# Nanobody design against a stress responsive A/B barrel domain

Target, the stress responsive A/B barrel domain from Gammaproteobacteria: MMKHIVLLQFKESLTAQEIKEAFILLEGLGKTIPQIKSFKCGKYDSNEGMNHGFEYGFEIEFDNAEDRDIYLFHPDHVAVAGKVIPLLKNGTDSLMAFDYDPTKGL

Starting nanobody, numbered sequentially along the chain: DVQLQASGGGSVQAGGSLRLSCVASQNVFSKYFSGWYRQVPGSQRERVALIRGKNIDYAGSVEGRFTISRDNAKNSIYLQMNNLKPEDSAVYYCRALYYGDYWGQGTQVTVSS

Co-folded model of the target and the binder:
Amino acid sequence: MMKHIVLLQFKESLTAQEIKEAFILLEGLGKTIPQIKSFKCGKYDSNEGMNHGFEYGFEIEFDNAEDRDIYLFHPDHVAVAGKVIPLLKNGTDSLMAFDYDPTKGL
Amino acid sequence: DVQLQASGGGSVQAGGSLRLSCVASQNVFSKYFSGWYRQVPGSQRERVALIRGKNIDYAGSVEGRFTISRDNAKNSIYLQMNNLKPEDSAVYYCRALYYGDYWGQGTQVTVSS
Repeated sequence: MMKHIVLLQFKESLTAQEIKEAFILLEGLGKTIPQIKSFKCGKYDSNEGMNHGFEYGFEIEFDNAEDRDIYLFHPDHVAVAGKVIPLLKNGTDSLMAFDYDPTKGL
Repeated sequence: DVQLQASGGGSVQAGGSLRLSCVASQNVFSKYFSGWYRQVPGSQRERVALIRGKNIDYAGSVEGRFTISRDNAKNSIYLQMNNLKPEDSAVYYCRALYYGDYWGQGTQVTVSS
């Protein structure tokens, strides 16, 4: 199993609807990329305030690291990335990715 | 602004080799996806080779003949094209994803039989 967690900081000029449309594109990848087993997303929801400006995130579950790599290089994913990255405050500096196998532990 | 400048295209006989270069005005090739695409008039741009970190992905039609490489110190990526075929004739574009989706101006490759 492989979890792919992505946190995003969008440009301040984007509306809530524009951000929602970006996530619709990301979720839509599950229709064309069979390696995507689960897609979930949401807005930061904590009074702790430790999110460092990253107000939105999503997570994708894959069966293994090979399937995650097929997704990363899939033409549809690269096309959606080309539409989403320009919406971020500082491009890929406003994207934090964290991938791990939750069944392996440390 | 990020500017990408592609070069190294030209005419070559089938079986020949060419090396394409793409220089960026700033460090953008180590940030996310970068690589090479090609386009024949009347068709969509097609992926040739992509690099992200240490991972490289080639189109099946060029695998074993083309090699992408990156020199972060020169803000450059390259495409070494060996054993060229007439079907490799196209305009070749470099691309980088970073603050935006950046493309070079293209360089023409023509392979004659």

Every structure and every effect on binding described here is computed rather than measured.

## Round 1: Y32H and L97N

Once Y32H and L97N are introduced, the predicted interaction weakens. In the starting design, our first template, Tyr32 in the binder's CDR1 loop rests against target Ala81, Ile85 and Thr92, while Leu97 in CDR3 lies on target Gly82. Both replacements are more polar and may suit this largely nonpolar surface poorly, but the variant cannot be placed reliably enough to tell.

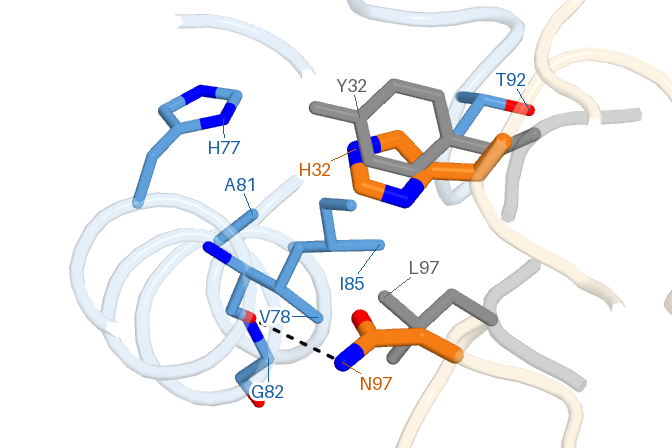
Y32H and L97N near target Ala81, Gly82, Ile85 and Thr92, with old side chains gray, new ones orange and target residues blue. Here and below, any dashes link polar atoms that lie close in one sampled model; the description keeps to bonds found in a majority of the models.

## Round 2: N55R

The N55R variant and the template are predicted to bind about equally. Asn55 in the binder's CDR2 touches target Phe73. The longer, positive arginine keeps that contact and reaches target Asp69 to form a salt bridge. An exposed ion pair may only repay the cost of shedding water, and the swap is not kept.

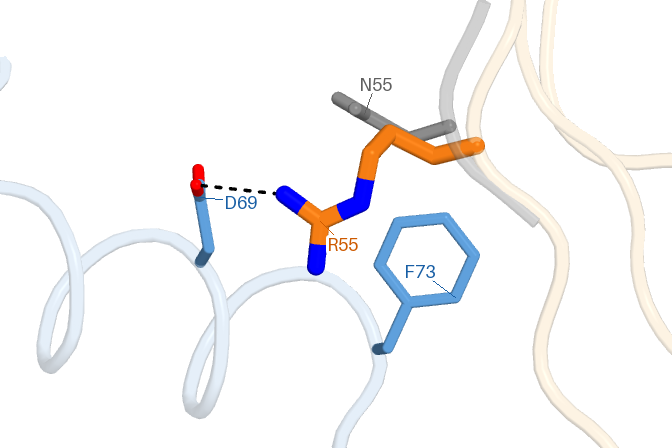
N55R beside target Asp69 and Phe73.

## Round 3: L50M and Y98F

Predicted affinity following L50M and Y98F turns out lower. Binder Leu50 in CDR2 sits against target Phe73 and Val78. Tyr98 in CDR3 makes a backbone-to-backbone hydrogen bond with target Thr92 and another hydrogen bond to target Asp93. Methionine is more flexible than leucine and phenylalanine lacks tyrosine's hydroxyl, but without a dependable pose neither can be blamed.

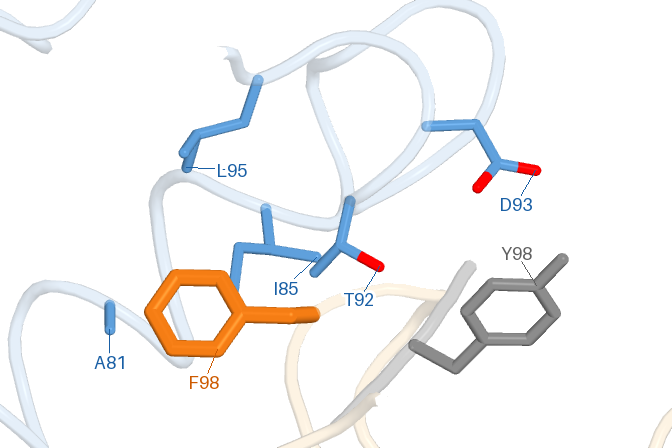
Y98F near target Thr92 and Asp93, with the variant laid onto the earlier design's pose.

## Round 4: Y32R and Y99A

Swap in Y32R and Y99A, and the nanobody is expected to bind much like the template. Binder Arg32 retains target Thr92 but loses Ala81 and Ile85. In CDR3, Ala99 gives up tyrosine's contact with target Asn90 and only grazes Ile85, Pro86 and Gly91. Some packing on target Leu72 and Val78 also disappears. The contacts do not explain why these losses are tolerated, and the template stays.

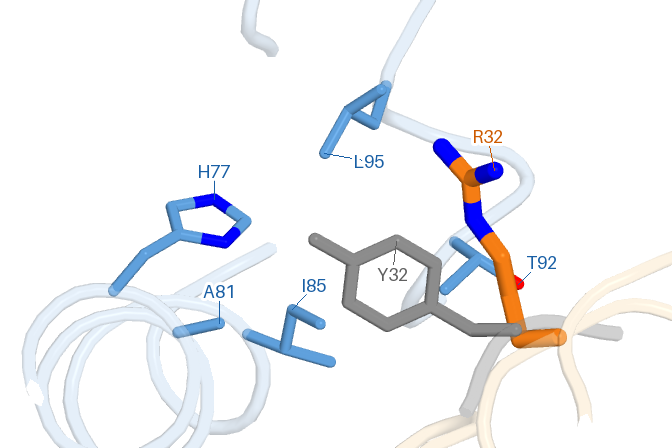
Y32R near target Ala81, Ile85 and Thr92.

## Round 5: N55R and Y99K

With N55R and Y99K introduced, the predicted interaction strengthens greatly. Binder Arg55 again pairs with target Asp69, and Lys99 lies along the target loop at Asn90 and Gly91, where tyrosine touched only Asn90. Since N55R alone changed little, Y99K appears to make the difference, by itself or in concert with the arginine. A slimmer chain may fit this loop better than a ring. This variant becomes the template.

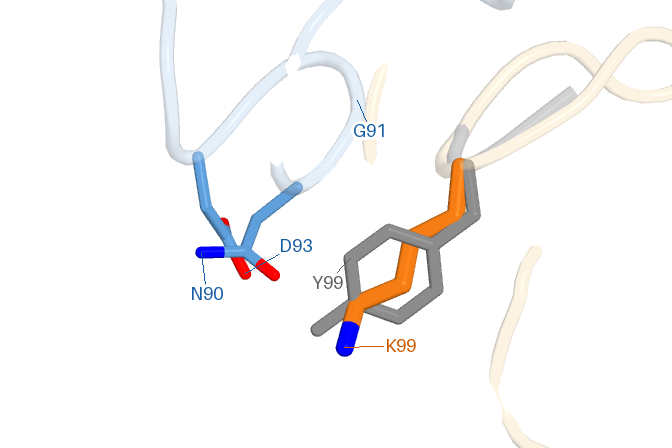
Y99K beside target Asn90, Gly91 and Asp93.

## Round 6: Y98Q and K99S

Against the new template, the variant with Y98Q and K99S is predicted to bind more weakly. Binder Gln98 keeps the backbone bond to target Thr92 but loses Asp93, and the short Ser99 only brushes target Ile85 and Gly91. New contacts elsewhere, including a salt bridge from binder Lys31 to target Asp93, apparently do not compensate.

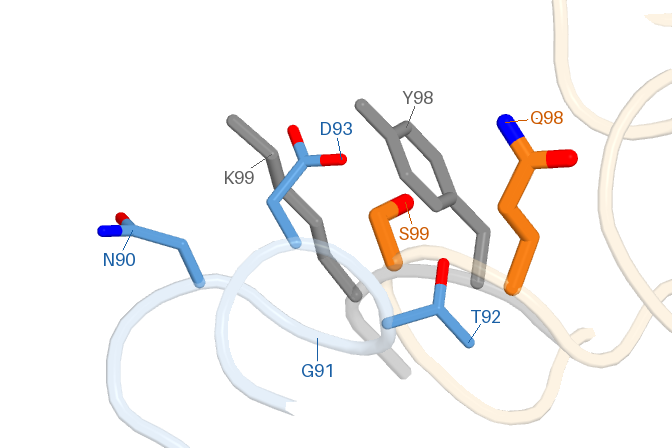
Y98Q and K99S beside target Asn90, Gly91, Thr92 and Asp93.

## Round 7: Y32P and Y98F

Modelled affinity after Y32P and Y98F is lower. Binder Pro32 scarcely reaches target Thr92 and leaves Ala81 and Ile85. Phe98 still leans on target Asp93 but has no hydroxyl to bond with it. Binder Phe33 also slips off target Phe73 and Val78, perhaps because the neighboring proline reshapes CDR1. Either swap could contribute.

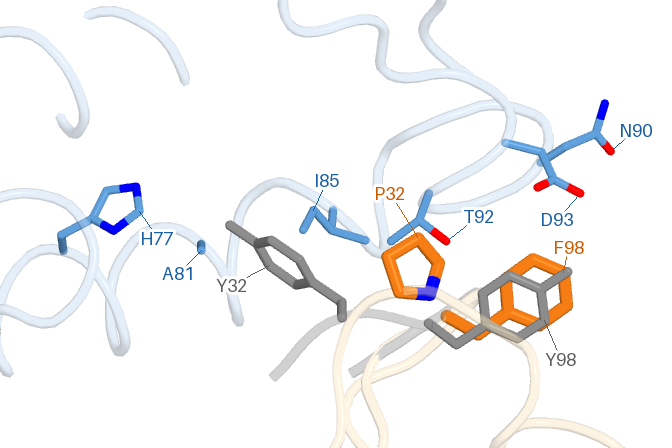
Y32P and Y98F near target Ala81, Ile85, Thr92 and Asp93.

## Round 8: Y32K and R55S

Swap in Y32K and R55S, and the nanobody ends up a far weaker predicted binder. Lysine replaces the binder ring that covered target Ala81 and Ile85, and serine cannot form a salt bridge with target Asp69. The variant's placement is too uncertain to show what either new residue does.

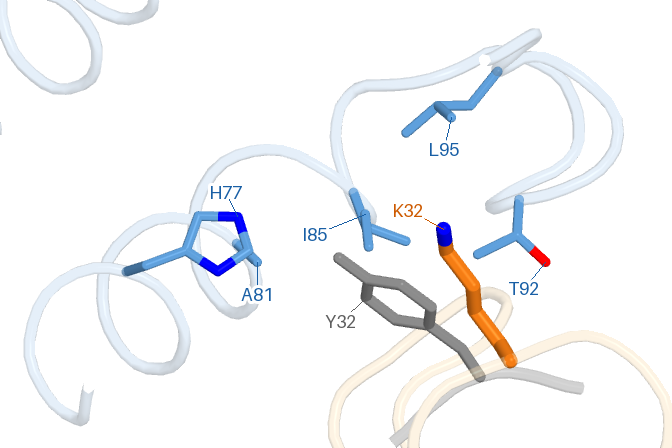
Y32K near target Ala81, Ile85 and Thr92.

## Round 9: G100D

Once G100D is introduced, the computed interaction strengthens. Gly100 in the binder's CDR3 hardly meets target Pro86, whereas aspartate settles against it. No salt bridge appears, so the gain may come from added packing or from a less flexible loop. The swap joins the template.

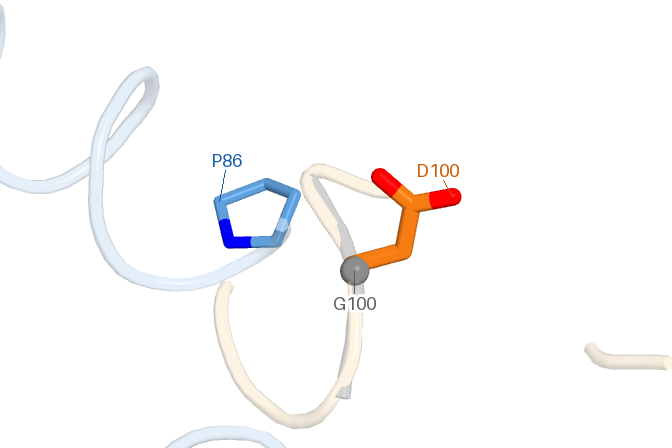
G100D beside target Pro86.

## Round 10: F33L and L50Y

The variant with F33L and L50Y is expected to bind far more weakly than the template. Phe33 in the binder's CDR1 spans target Phe73 and Val78, but leucine reaches only Val78. Binder Tyr50 presses on Phe73, which Leu50 only skims in this template, and hydrogen-bonds to its backbone. Binder Arg52 gains a bond to the backbone of target Leu72. These additions may be poor substitutes for contact between two aromatic rings.

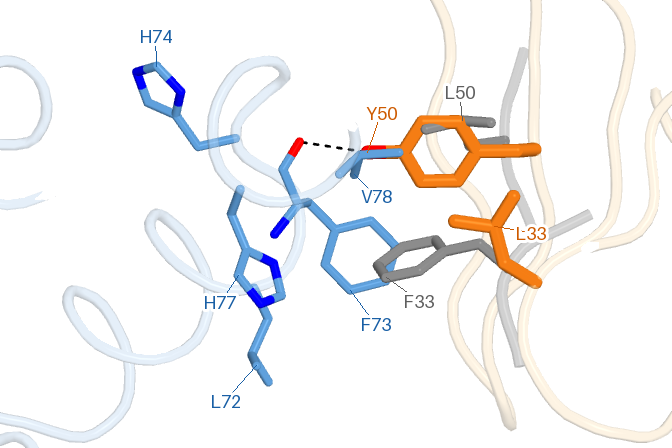
F33L and L50Y near target Leu72, Phe73 and Val78.

## Round 11: F33L and L50I

Predicted affinity following F33L and L50I turns out much lower. Binder Leu33 again misses target Phe73, although Ile50 contacts it and Arg52 bonds to the backbone of target Leu72. Two quite different residues at position 50 give a similar result, which points to the loss of Phe33, though F33L is never tested alone.

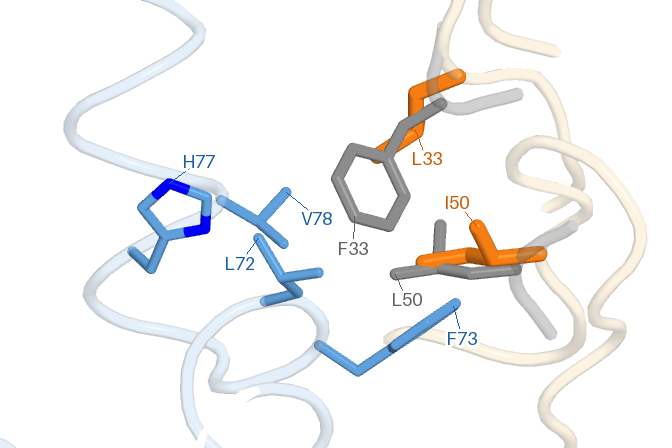
F33L and L50I near target Leu72, Phe73 and Val78.

## Round 12: R52H and D57N

Swap in R52H and D57N, and the nanobody is predicted to bind more strongly. Both CDR2 positions touch target Phe73 before and after, and largely uncharged side chains may suit that ring better. Binder Phe33 gains target Leu72, and Arg47 in the binder's framework now hydrogen-bonds to the Phe73 backbone. The swaps share the credit, and both enter the template.

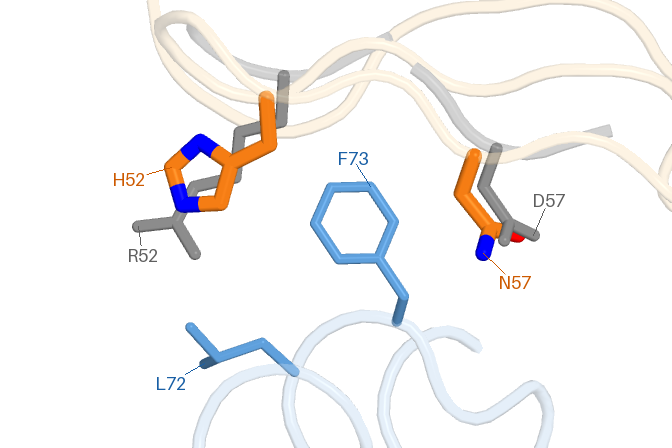
R52H and D57N beside target Leu72 and Phe73.

## Round 13: L50F and R55V

With L50F and R55V in place, the modelled interaction weakens sharply. Binder Phe50 contacts target Phe73 and Val78, just as leucine does in this template. Val55 keeps Phe73 but loses target Asp69 altogether. The missing salt bridge is the visible cost, although the larger ring could also crowd the site.

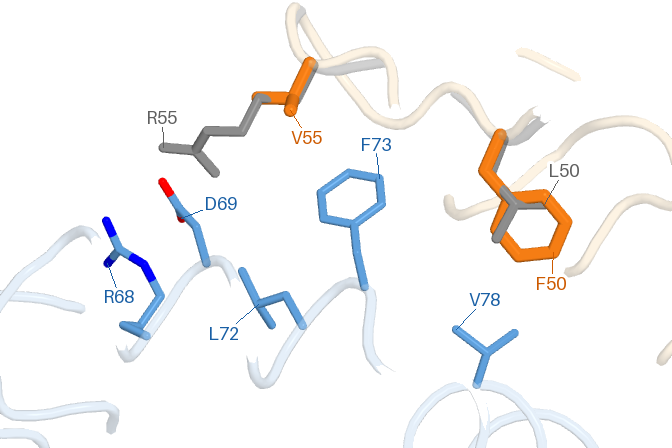
L50F and R55V near target Asp69, Phe73 and Val78.

## Round 14: Y32L and R55N

Compared with the template, the variant with Y32L and R55N binds far more weakly in the prediction. Binder Leu32 holds target Ile85 and Thr92 but not Ala81, and Asn55 falls short of target Asp69. Extra packing on target Leu72 and Ile85 from other binder residues does not appear to offset these losses.

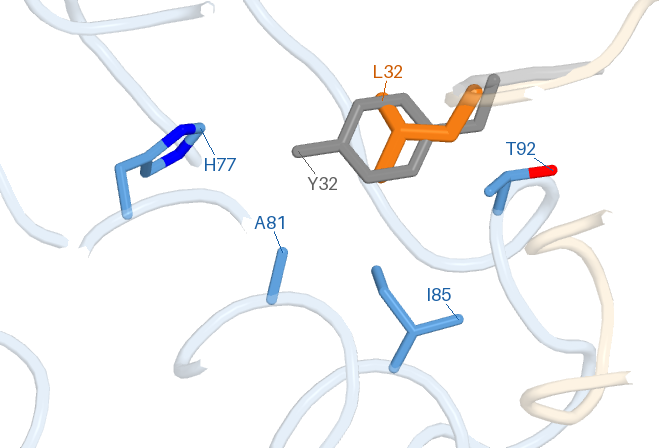
Y32L near target Ala81, Ile85 and Thr92.

## Round 15: H52R and R55N

Computed affinity after H52R and R55N is lower. Both restored binder residues touch target Phe73, but the salt bridge to target Asp69 is gone, as is the bond from binder Arg47 to the Phe73 backbone. The drop is smaller than in round 14, which also includes R55N, suggesting that Y32L costs more than H52R.

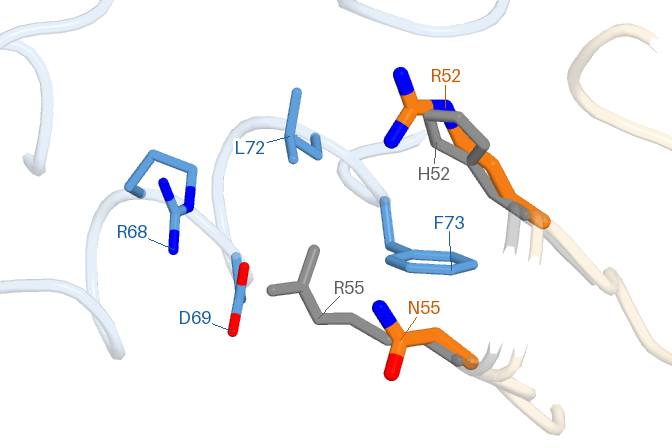
H52R and R55N near target Asp69, Leu72 and Phe73.

## Round 16: N57S and Y98F

Swap in N57S and Y98F, and the nanobody ends up a weaker predicted binder. Binder Ser57 still meets target Phe73, though Arg47 loses its hydrogen bond there. Phe98 retains the backbone bond to target Thr92 but no longer engages Asp93. Losses at both sites could matter.

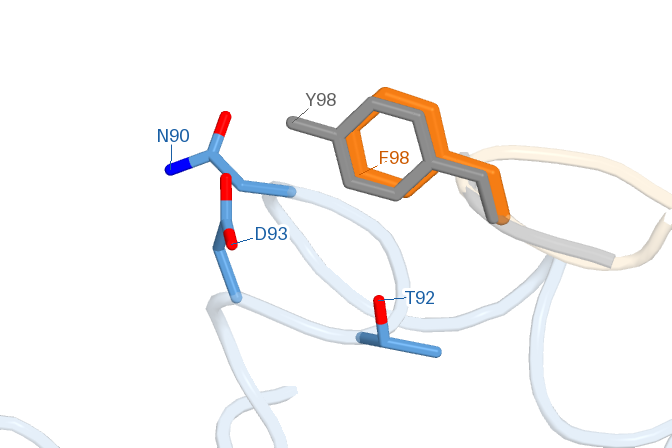
Y98F beside target Asn90, Thr92 and Asp93.

## Round 17: Y98W and D101E

Once Y98W and D101E are introduced, the predicted interaction weakens. Binder Trp98 keeps the backbone bond to target Thr92 and loses Asp93, so a larger ring seems no substitute for tyrosine. Glu101 in CDR3, like the aspartate before it, only skims target Gly82 and Pro86. Binder Lys99 leaves target Gly91, and Arg47 trades its Phe73 bond for contact with target Pro75.

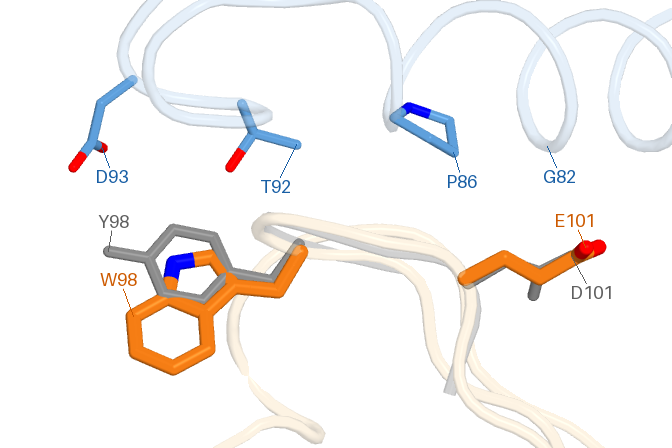
Y98W and D101E near target Gly82, Pro86, Thr92 and Asp93.

## Round 18: Y98N

The Y98N variant is expected to bind more weakly than the template. Binder Asn98 preserves the backbone bond to target Thr92 but does not reach Asp93. Binder Lys31 and Lys99 form salt bridges with that aspartate instead, and Lys99 leaves target Gly91. This single swap isolates the value of Tyr98, whose ring probably positions its hydroxyl for Asp93.

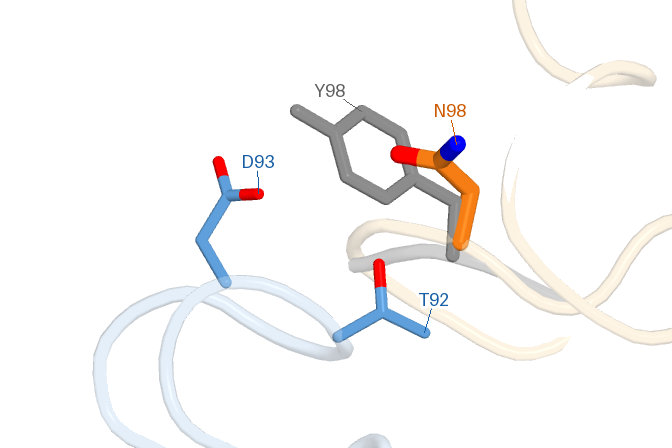
Y98N beside target Thr92 and Asp93.

## Round 19: K99I

Predicted affinity following K99I turns out essentially unchanged. In this template, binder Lys99 rests on target Gly91, while isoleucine rests on neighboring Asn90. Positive charge therefore seems unnecessary here, and the gain in round 5 may reflect an aliphatic chain replacing a ring. The template keeps its lysine.

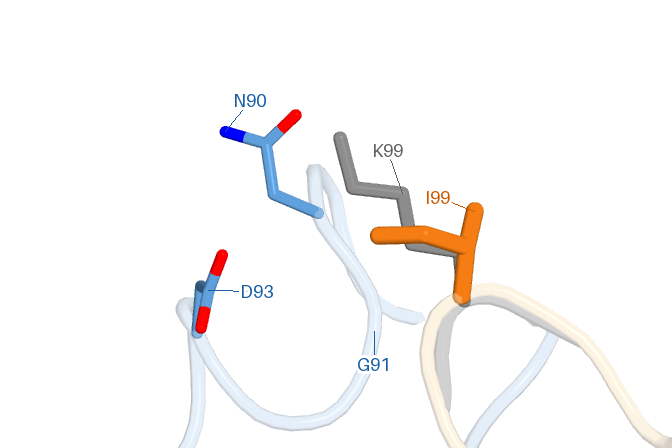
K99I beside target Asn90, Gly91 and Asp93.

## The resulting design

The best design is the template from round 12, carrying R52H, N55R, D57N, Y99K and G100D. It has a confidently modelled interface and is predicted to bind far better than the starting nanobody.

Final sequence: DVQLQASGGGSVQAGGSLRLSCVASQNVFSKYFSGWYRQVPGSQRERVALIHGKRINYAGSVEGRFTISRDNAKNSIYLQMNNLKPEDSAVYYCRALYKDDYWGQGTQVTVSS

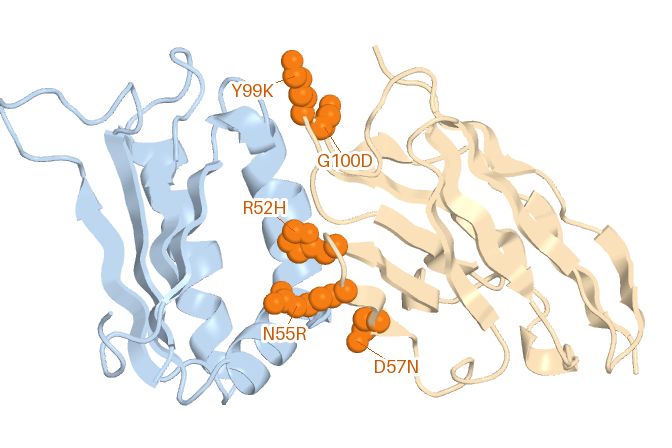
The whole final complex, with the target pale blue, the binder pale orange and side chains that differ from the start as orange spheres.

## What this target wants from a binder

Around target Phe73 and Val78, the predictions favor an aromatic Phe33 and a moderately sized Leu50 on the binder, with His52 and Asn57 as a pair in place of charged residues. Arg55 adds a salt bridge to target Asp69. It makes little difference in the starting design, yet every later variant lacking it fares worse, always alongside a second swap.

At target Thr92 and Asp93, the predictions favor binder Tyr98, which combines a backbone bond with a side-chain bond that no modelled replacement reproduces. Binder Tyr32 covers target Ala81, Ile85 and Thr92, although arginine is tolerated there when paired with Y99A. Binder position 99 accepts lysine or isoleucine against the target's Asn90–Gly91 loop, and aspartate is preferred to glycine at position 100, against target Pro86.

The changes to avoid, on these predictions, are replacing Tyr98, shrinking Phe33 and shortening Arg55. New hydrogen bonds or salt bridges elsewhere do not make up for such losses in the variants tried.